# Nanobody variants against a putative Rhodobacterales transcriptional activator

The target was a putative transcriptional activator from Rhodobacterales, possibly a single domain of it.

Target sequence: MRTMFEIAGRAPIFRHVPPPDLERLLQRSSVRQLDRGACVYLQGEEAHSLFVVLEGWVKTYRMTPCGNEAVVGIFTKSDSFGEEAALGNQNFVAGAEAVSQGIVLQIDAQVLTQALSGDMVLCQSVLAGAMESNRCLVEHVEQLKSHTGGQRIADFLISLCGDKSGNCTVILPYDKVLIAAWLGMKPESLSRAFRRLKAYGVTIQKDHAIIESVERLAHYADEDPAESWSAKNDCKAERCIGSN

Starting nanobody: QVQLQESGGGLVQPGGSLRLSCAASGFTIGDYWMSWVRQAPGEGREWVSYIFAKTDSTYYADSVKGRFTIARDNVKNTLYLLMDSLKSDDTAVYYCARSSSDILSLSNPDGLDVWGQGTQVTVSS

Backbone model:
């Protein structure tokens, strides 16, 4: 069993925060239970809080002029969201909704901002986490542009494993349509890609993915997309690694 | 008539163990966010542990991590707190409580609408 402290401490924004400082912030925070479909905040709403997912799944989305929803983020255990608007004293640029039953930690933006303004070391710690998150985002954008659908799924599953190696079991979002939207795929393409990943040690059971070897899956994720036909791509020789 | 009744407290030596029970009547314990809260003499209330409705996920205060276990028996409609490796700092009155809210401040346990009478736990040699 993990404490809220351990889960929140893995979030990018808090990963570099000294344990005593994080504990003080959490003591002034709230825990919020969410039913599937619960609104966490609306697009355009004033940002007074930021959030860490303790359990479950949250999506962020923007409404298009036609009334359609464009998913712009997907968050699970130890992910943070809403901090860019909250720390910038701005309005949320996207809505946030629970896509499963879940629990979030809700942190008052003013409490965090006040702690930062009086402590340069704490401020540098939070900034380091934000920079790490930014580097990871750039890497993900590059992967979306250069990887096949199967490789994008492999990358996604590996990201859910975190620092684990060897055998790993991960919980998937409730809705495969959401996964497909996040990875820029059609749902039927996602289903076919999951079947193909069986050859690389991935088994899908209802809401779980069982990964026999994170290392073997990572090897597949880094394969030249055209390797099954011919070797063509050398741009991956020096990978852009965002983690420090 | 909604009630919570704690039992199982007592005097124990440092390093000892206790099992607290909380019998619920008038409602189904599995439908609610349930908590253990403690209050040492002259101190404010401190969250000890939670068990969430529906998911049965459990969370612990850092001060009791690895030593205490919360559990729920829906057949007996009873909440438990299993306390191991007790320290003198664990001396307090322990309350079982129910939340009717889906949000709970960690600095102040408002939003708890049903409380038991409490059971004393004393850890001394």
């Amino acid at each position: 069993m993990r404490t809220m402290f351990e889960i929140a401490g893995r979030a990018p924004i808090f990963r570099h925060v000294p344990p005593p400082d994080l504990e003080r912030l959490l003591q002034r925070s709230s825990v919020r239970q969410l039913d599937r479909g619960a609104c966490v905040y609306l697009q355009g709403e004033e940002a007074h809080s930021l959030f860490v997912v303790l359990e479950g799944w949250v999506k962020t989305y923007r409404m298009t002029p036609c009334g359609n929803e464009a998913v712009v983020g997907i968050f699970t255990k130890s992910d943070s969201f809403g901090e860019e608007a909250a720390l910038g004293n701005q309005n949320f640029v996207a809505g946030a909704e629970a896509v499963s039953q879940g629990i979030v930690l809700q942190i008052d933006a003013q409490v965090l901002t006040q702690a930062l303004s009086g402590d340069m070391v704490l401020c540098q710690s939070v900034l380091a986490g934000a920079m790490e998150s930014n580097r990871c985002l750039v890497e993900h954008v590059e992967q979306l542009k250069s990887h096949t659908g199967g490789q994008r799924i492999a990358d996604f599953l590996i990201s859910l494993c975190g620092d684990k190696s060897g055998n790993c079991t991960v919980i998937l979002p409730y809705d495969k349509v959401l996964i497909a939207a996040w990875l820029g795929m059609k749902p039927e393409s996602l289903s076919r890609a999951f079947r193909r990943l069986k050859a690389y040690g991935v088994t899908i059971q209802k809401d779980h993915a069982i990964i026999e070897s994170v290392e073997r899956l990572a090897h597949y994720a880094d394969e030249d997309p055209a390797e099954s036909w011919s070797a063509k791509n050398d741009c991956k020789a020096e990978r852009c690694i965002g983690s420090n | 008539q909604v009630q919570l009744q704690e039992s199982g407290g007592g005097l124990v030596q440092p390093g000892g163990s206790l099992r607290l029970s909380c019998a619920a009547s008038g409602f189904t314990i599995g439908d609610y966010w349930m908590s253990w809260v403690r209050q040492a003499p002259g101190e404010g209330r401190e969250w000890v542990s939670y068990i969430f409705a529906k998911t049965d996920s459990t969370y612990y205060a850092d001060s009791v991590k690895g030593r205490f276990t919360i559990a729920r028996d829906n057949v007996k409609n009873t909440l438990y707190l299993l306390m191991d490796s007790l320290k003198s700092d664990d001396t307090a009155v322990y309350y079982c409580a129910r939340s009717s809210s889906d949000i709970l401040s960690l600095s102040n346990p408002d939003g708890l609408d049903v409380w038991g009478q409490g059971t004393q736990v004393t850890v001394s040699s």

The site combined a strand edge from Ser30 to Gln33 with a nonpolar patch including Met4, Phe5, Ile7, Val31, Leu54 and Ile103, bordered by the acidic Glu6 and Glu55. Each candidate carried binder mutations made on the running best and was compared with it. Nothing was measured in a laboratory: all structures and outcomes were computed predictions.

## 1. Positions 50 and 54

Serine in place of Tyr50, with glutamate in place of Lys54, ranked worse than the starting design. In CDR2, Tyr50 had rested against target Met4, while Lys54 had formed a salt bridge with target Asp35 and touched Gln101. The candidate could not be placed reliably, so lost packing and charge repulsion were only plausible explanations.

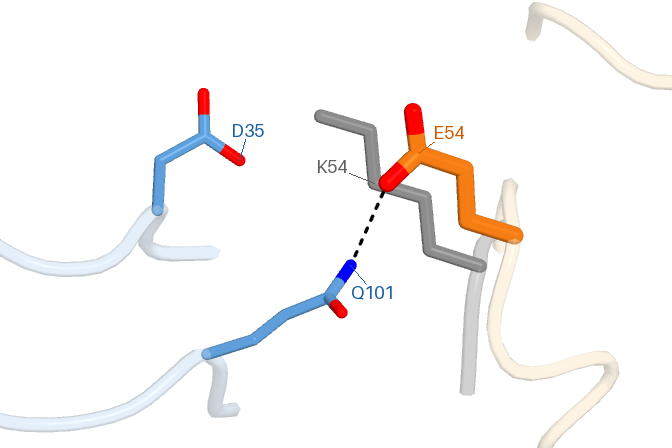
Glutamate in place of Lys54 near target Asp35 and Gln101, with the old side chain gray, the new one orange and target residues blue. Dashes in these pictures mark polar contacts in a single prediction; a bond that most other predictions lack is treated as absent in the text.

## 2. Positions 59 and 102

With arginine in place of Tyr59 and glutamate in place of Asp102, predicted binding was weaker. Tyr59 had covered target Met4 and Ile7, and the Asp102 backbone had paired with target Gln33. No dependable binding mode emerged. A charge on the nonpolar patch may have been costly, though either mutation could have been responsible.

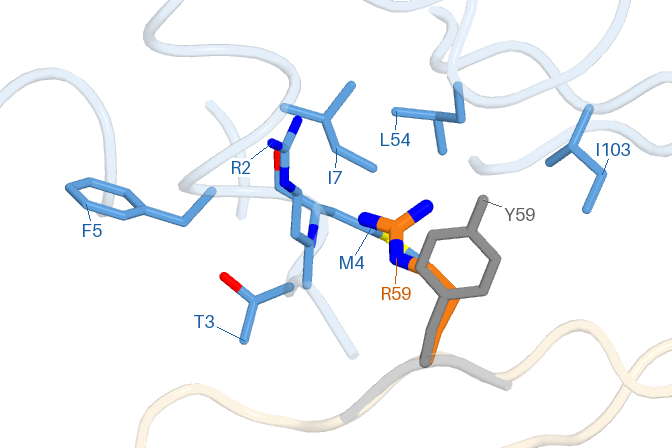
Arginine in place of Tyr59, with target Met4, Ile7 and Leu54.

## 3. Position 102

Asparagine in place of Asp102 ranked better and became the running best. This CDR3 residue kept its backbone pairing with target Gln33 and added a side-chain hydrogen bond to the Gln33 backbone. An amide can donate a hydrogen bond where a carboxylate cannot, which probably explained the gain. Elsewhere, binder Tyr60 gained a backbone hydrogen bond with target Met1, and binder Lys65 met target Arg2 despite their like charges.

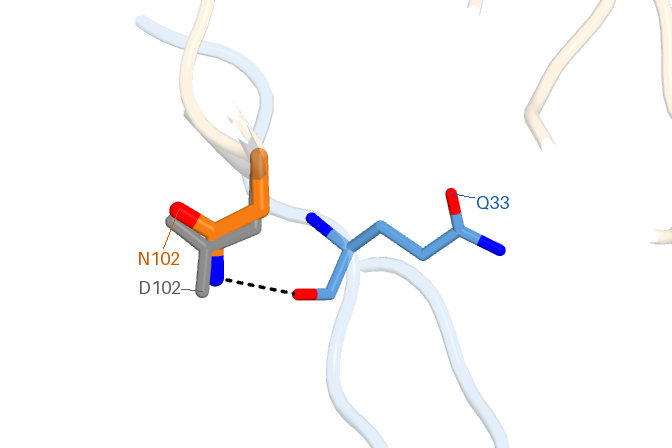
Asparagine in place of Asp102, beside target Gln33.

## 4. Positions 104 and 106

Phenylalanine in place of Leu104 and aspartate in place of Leu106 were together predicted to be strongly deleterious. The leucines had made backbone hydrogen bonds to target Val31 and Ser29, respectively, and Leu106 had nestled among target Met4, Phe5, Gln27, Ser29 and Val31. The new complex was uncertain. Burying a carboxylate there seemed unfavorable, but the bulkier ring at 104 may also have mattered.

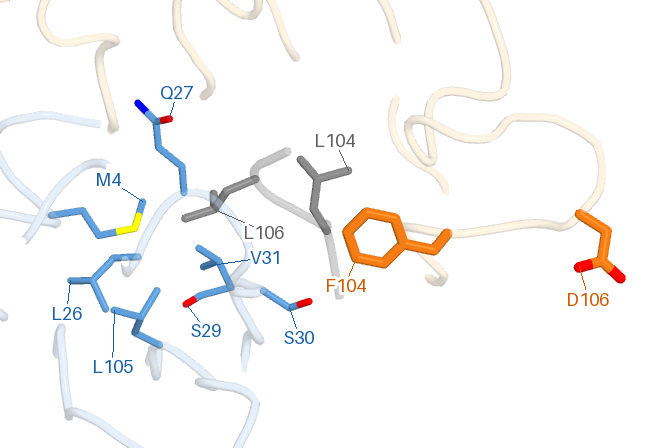
Aspartate in place of Leu106 and phenylalanine in place of Leu104, with target Met4, Ser29 and Val31.

## 5. Positions 52 and 106

Leucine in place of Phe52, with valine in place of Leu106, lowered predicted affinity. Phe52 had spanned target Val31, Gln33 and Ile103, whereas leucine reached only the last. Val106 preserved the backbone bond to target Ser29 and most of the packing, but exchanged target Val31 for Ser30. Both smaller side chains thus withdrew from Val31, a likely source of the loss.

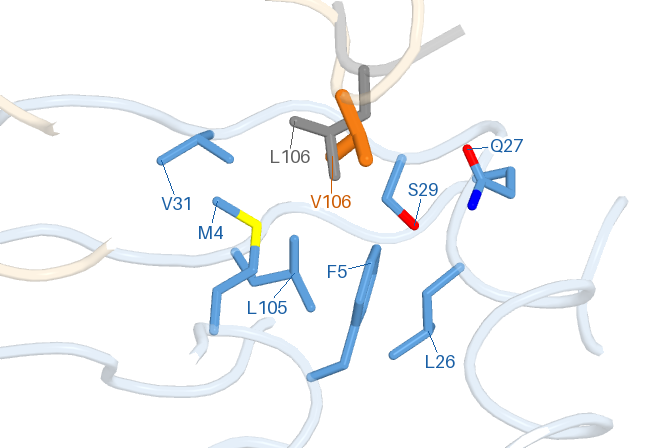
Valine in place of Leu106, among target Met4, Phe5, Gln27, Ser29 and Val31.

## 6. Position 105

Isoleucine in place of Ser105 ranked far worse. The serine had only grazed target Ser29 and Ser30, and the candidate had no trustworthy placement, so contacts did not explain the result. A bulky, branched residue may have disturbed the shape of CDR3.

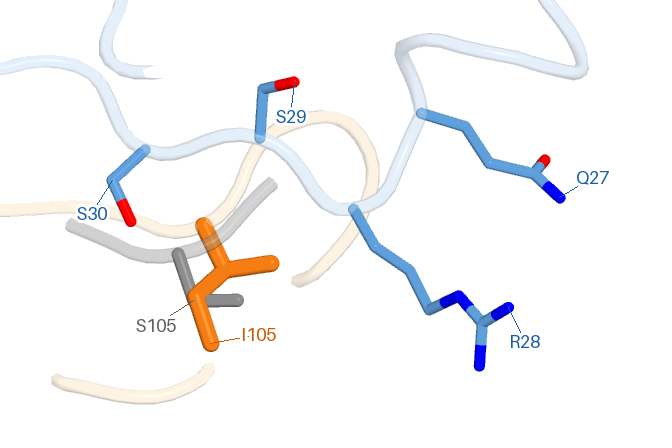
Isoleucine in place of Ser105, beside target Gln27 through Ser30.

## 7. Positions 33 and 106

With tyrosine in place of Trp33 and methionine in place of Leu106, predicted binding was much weaker. Trp33 in CDR1 had leaned on target Val31, which Leu106 also touched from its seat by target Met4 and Phe5. The new contacts could not be trusted. Both mutations broadly preserved chemical character, suggesting that exact shape mattered at one position or both.

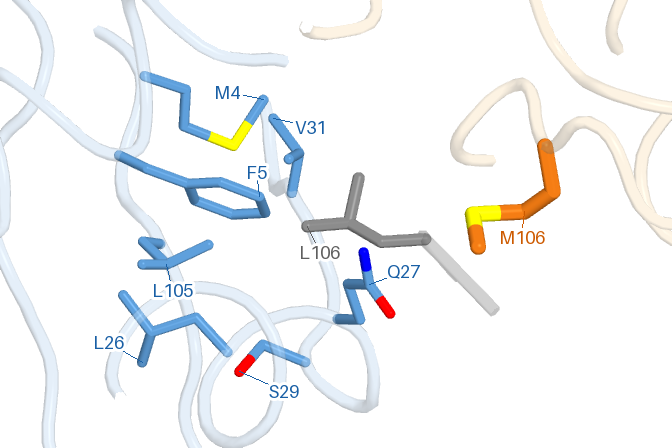
Methionine in place of Leu106, with target Met4, Phe5 and Val31.

## 8. Positions 59 and 102

The candidate with tryptophan in place of Tyr59 and serine in place of Asn102 ranked far worse. Tyr59 had contacted target Met4, and Asn102 had bonded to the backbone of target Gln33. Tryptophan may have been too large or serine too short, but no reliable structure was available to decide.

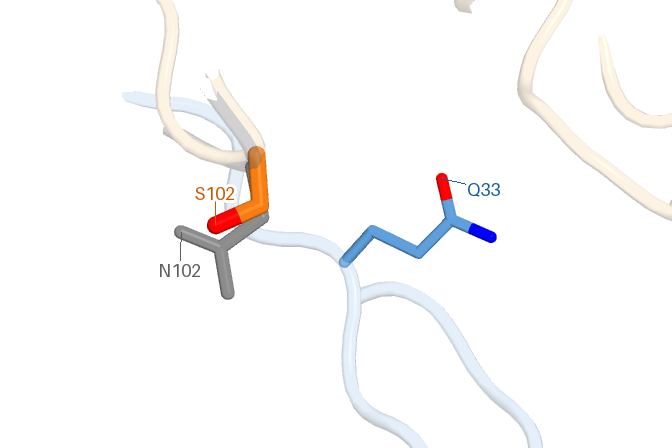
Serine in place of Asn102, beside target Gln33.

## 9. Positions 33 and 107

Glutamine in place of Trp33, with leucine in place of Ser107, sharply lowered predicted affinity. Trp33 had packed against target Val31, and Ser107 had made a backbone hydrogen bond with target Gln27. The binder's position became uncertain, perhaps through loss of the aromatic surface, crowding in CDR3, or both.

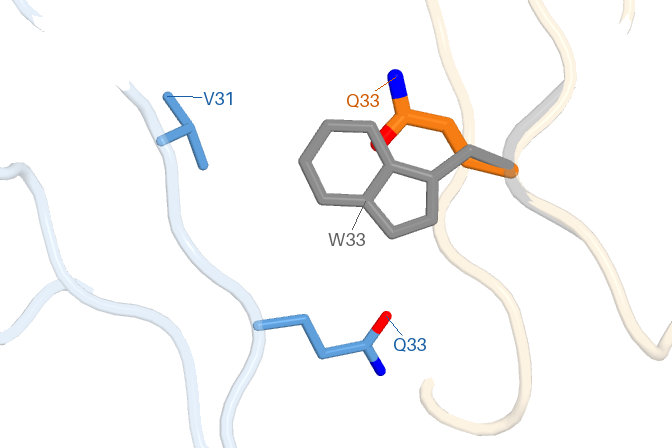
Glutamine in place of Trp33, with target Val31 and Gln33.

## 10. Positions 102 and 106

Methionine in place of Asn102 and glutamate in place of Leu106 were jointly predicted to be highly deleterious. The pair removed the amide that had bonded to target Gln33 and put a charge where leucine had met target Met4, Phe5 and Val31. Either could have explained why no convincing complex was predicted.

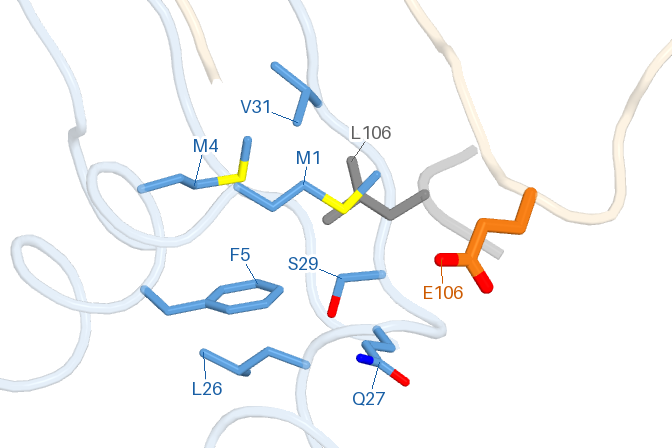
Glutamate in place of Leu106, with target Met4, Phe5 and Val31.

## 11. Positions 50 and 52

Arginine in place of Tyr50, with tyrosine in place of Phe52, ranked far worse. Tyr50 had lightly brushed target Met4 and Val31, while Phe52 had lain against target Val31, Gln33 and Ile103. The new arrangement was unresolved, but both mutations added polarity over a largely nonpolar surface, which may have been the cost.

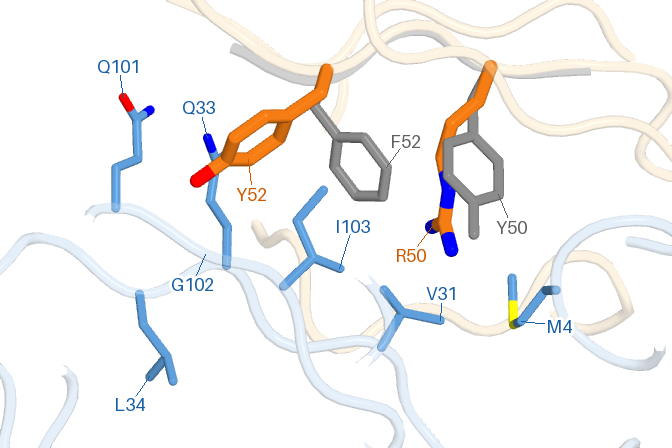
Tyrosine in place of Phe52 and arginine in place of Tyr50, with target Met4, Val31, Gln33 and Ile103.

## 12. Position 55

Aspartate in place of Thr55 made predicted binding much weaker. This CDR2 threonine had made only glancing contact with target Gln33, Glu55 and Gln101. Repulsion from Glu55 or an altered loop conformation was possible, although the candidate gave no dependable structure to support either.

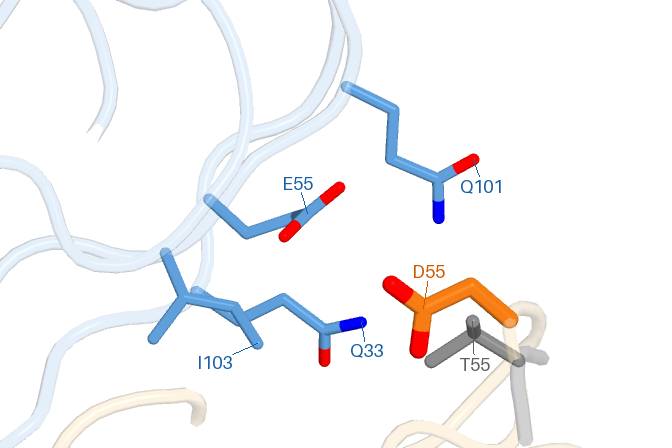
Aspartate in place of Thr55, near target Gln33, Glu55 and Gln101.

## 13. Position 102

With isoleucine in place of Asn102, predicted affinity was far lower. The binder could no longer be placed with confidence. Isoleucine cannot supply asparagine's side-chain hydrogen bond to target Gln33, but aspartate had also lacked it and still paired with the strand, so branching or nonpolar bulk probably added to the penalty.

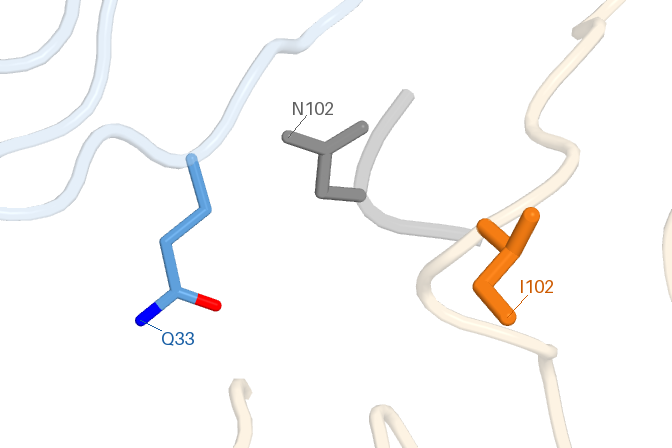
Isoleucine in place of Asn102, beside target Gln33.

## 14. Positions 52 and 59

Tryptophan in place of Phe52, with phenylalanine in place of Tyr59, ranked better, and both were carried forward. Trp52 kept target Gln33 but lost Val31 and Ile103. Phe59 packed against target Leu54 and Ile103, whereas tyrosine had touched Met4. Binder Trp33 also reached target Ile103, and binder Tyr50 and Leu104 settled against target Val31, although hydrogen bonds from binder Ala53 to target Gln33 and binder Tyr60 to target Met1 disappeared. Dropping the hydroxyl at 59 may have suited the nonpolar patch, but neither mutation was tested alone.

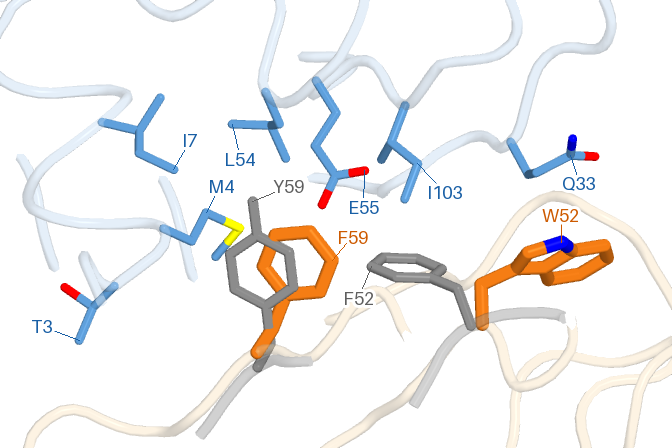
Phenylalanine in place of Tyr59 and tryptophan in place of Phe52, with target Met4, Gln33, Leu54 and Ile103.

## 15. Position 57

Asparagine in place of Ser57 was predicted to be strongly deleterious. Like serine, it hydrogen-bonded from CDR2 to target Glu55, and it added packing against target Ile103. These contacts did not account for the drop.

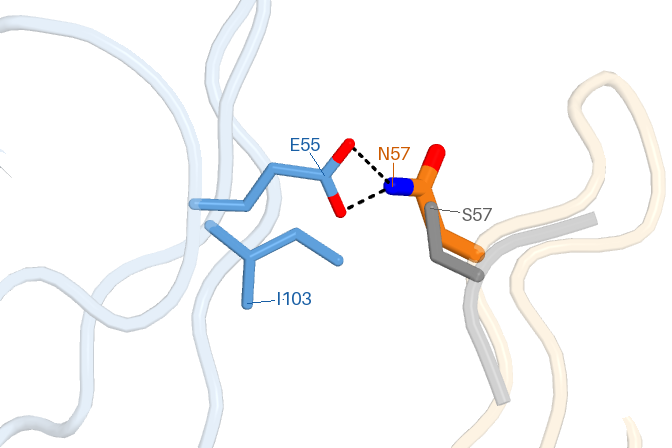
Asparagine in place of Ser57, with target Glu55 and Ile103.

## 16. Position 33

Glutamine in place of Trp33, this time alone, ranked far worse. In the running best, the indole had covered target Val31, Gln33 and Ile103, and without it no credible binding mode appeared. A flexible polar side chain probably could not replace that broad surface. This mutation may therefore have been enough to explain candidate 9.

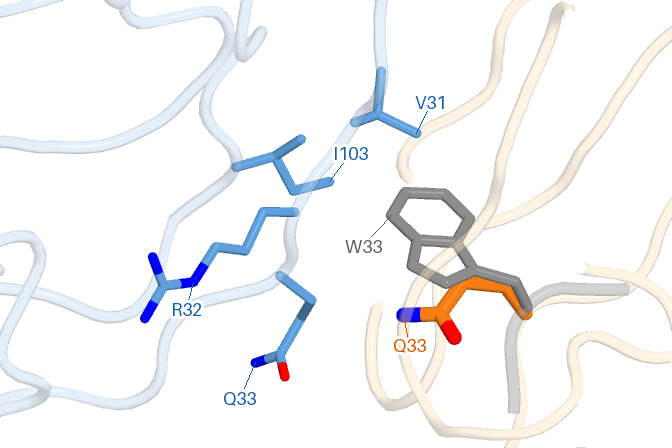
Glutamine in place of Trp33, with target Val31, Gln33 and Ile103.

## 17. Positions 52 and 104

With phenylalanine in place of Trp52 and isoleucine in place of Leu104, predicted affinity was higher, and both mutations were kept. The restored Phe52 again spanned target Val31, Gln33 and Ile103. Ile104 retained the backbone bond to target Val31 but not leucine's packing there. Binder Trp47 and Tyr50 gained contact with target Met4 and binder Ala53 regained its bond to target Gln33, while binder Trp33 lost target Ile103. Broader packing at 52 or isoleucine's preference for strand conformations could have helped, but their effects were not separated.

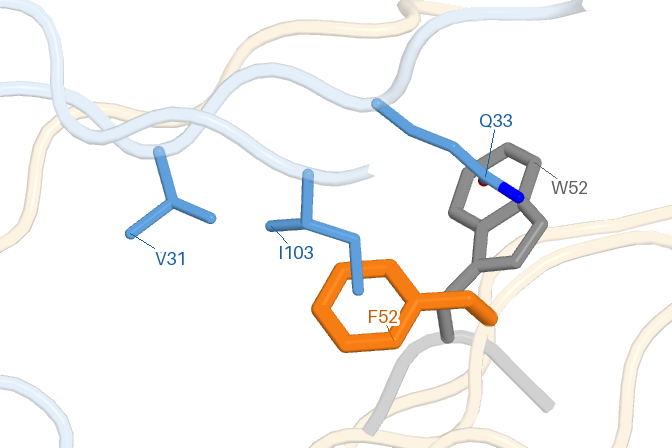
Phenylalanine in place of Trp52, with target Val31, Gln33 and Ile103.

## The resulting design and what the target favored

Candidate 17 was the overall best and ranked far better than the start. It carried phenylalanine in place of Tyr59, asparagine in place of Asp102 and isoleucine in place of Leu104, and its interface was predicted with confidence.

Final nanobody: QVQLQESGGGLVQPGGSLRLSCAASGFTIGDYWMSWVRQAPGEGREWVSYIFAKTDSTFYADSVKGRFTIARDNVKNTLYLLMDSLKSDDTAVYYCARSSSNIISLSNPDGLDVWGQGTQVTVSS

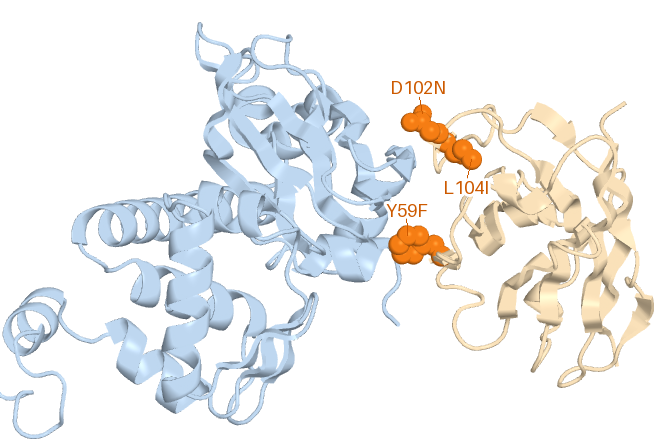
The final complex, with the target pale blue, the binder pale orange and side chains that differ from the start as orange spheres.

The predictions favored a CDR3 running along the target's strand edge, with the backbones of binder residues 102, 104, 106 and 107 bonded to target Gln33, Val31, Ser29 and Gln27, respectively. Asparagine at 102 was the only gain isolated by a single mutation. Isoleucine suited 104, and leucine at 106 fitted the patch around target Met4 and Phe5. Every candidate replacing that leucine ranked lower, though each carried another mutation.

They also favored aromatic cover for the nonpolar surface: binder Trp33 and Phe52 over target Val31 and Gln33, binder Trp47 and Tyr50 on target Met4, and binder Phe59 across target Met4, Ile7, Leu54 and Ile103. Small, neutral polar residues were preferred at binder Thr55, Ser57 and Ser105, even where contact was light.

The clearest mutations to avoid, by prediction, were glutamine at 33, aspartate at 55, asparagine at 57 and isoleucine at 102 or 105. Charged side chains at binder positions 50, 59 and 106 also looked unfavorable, on the weaker evidence of paired mutations.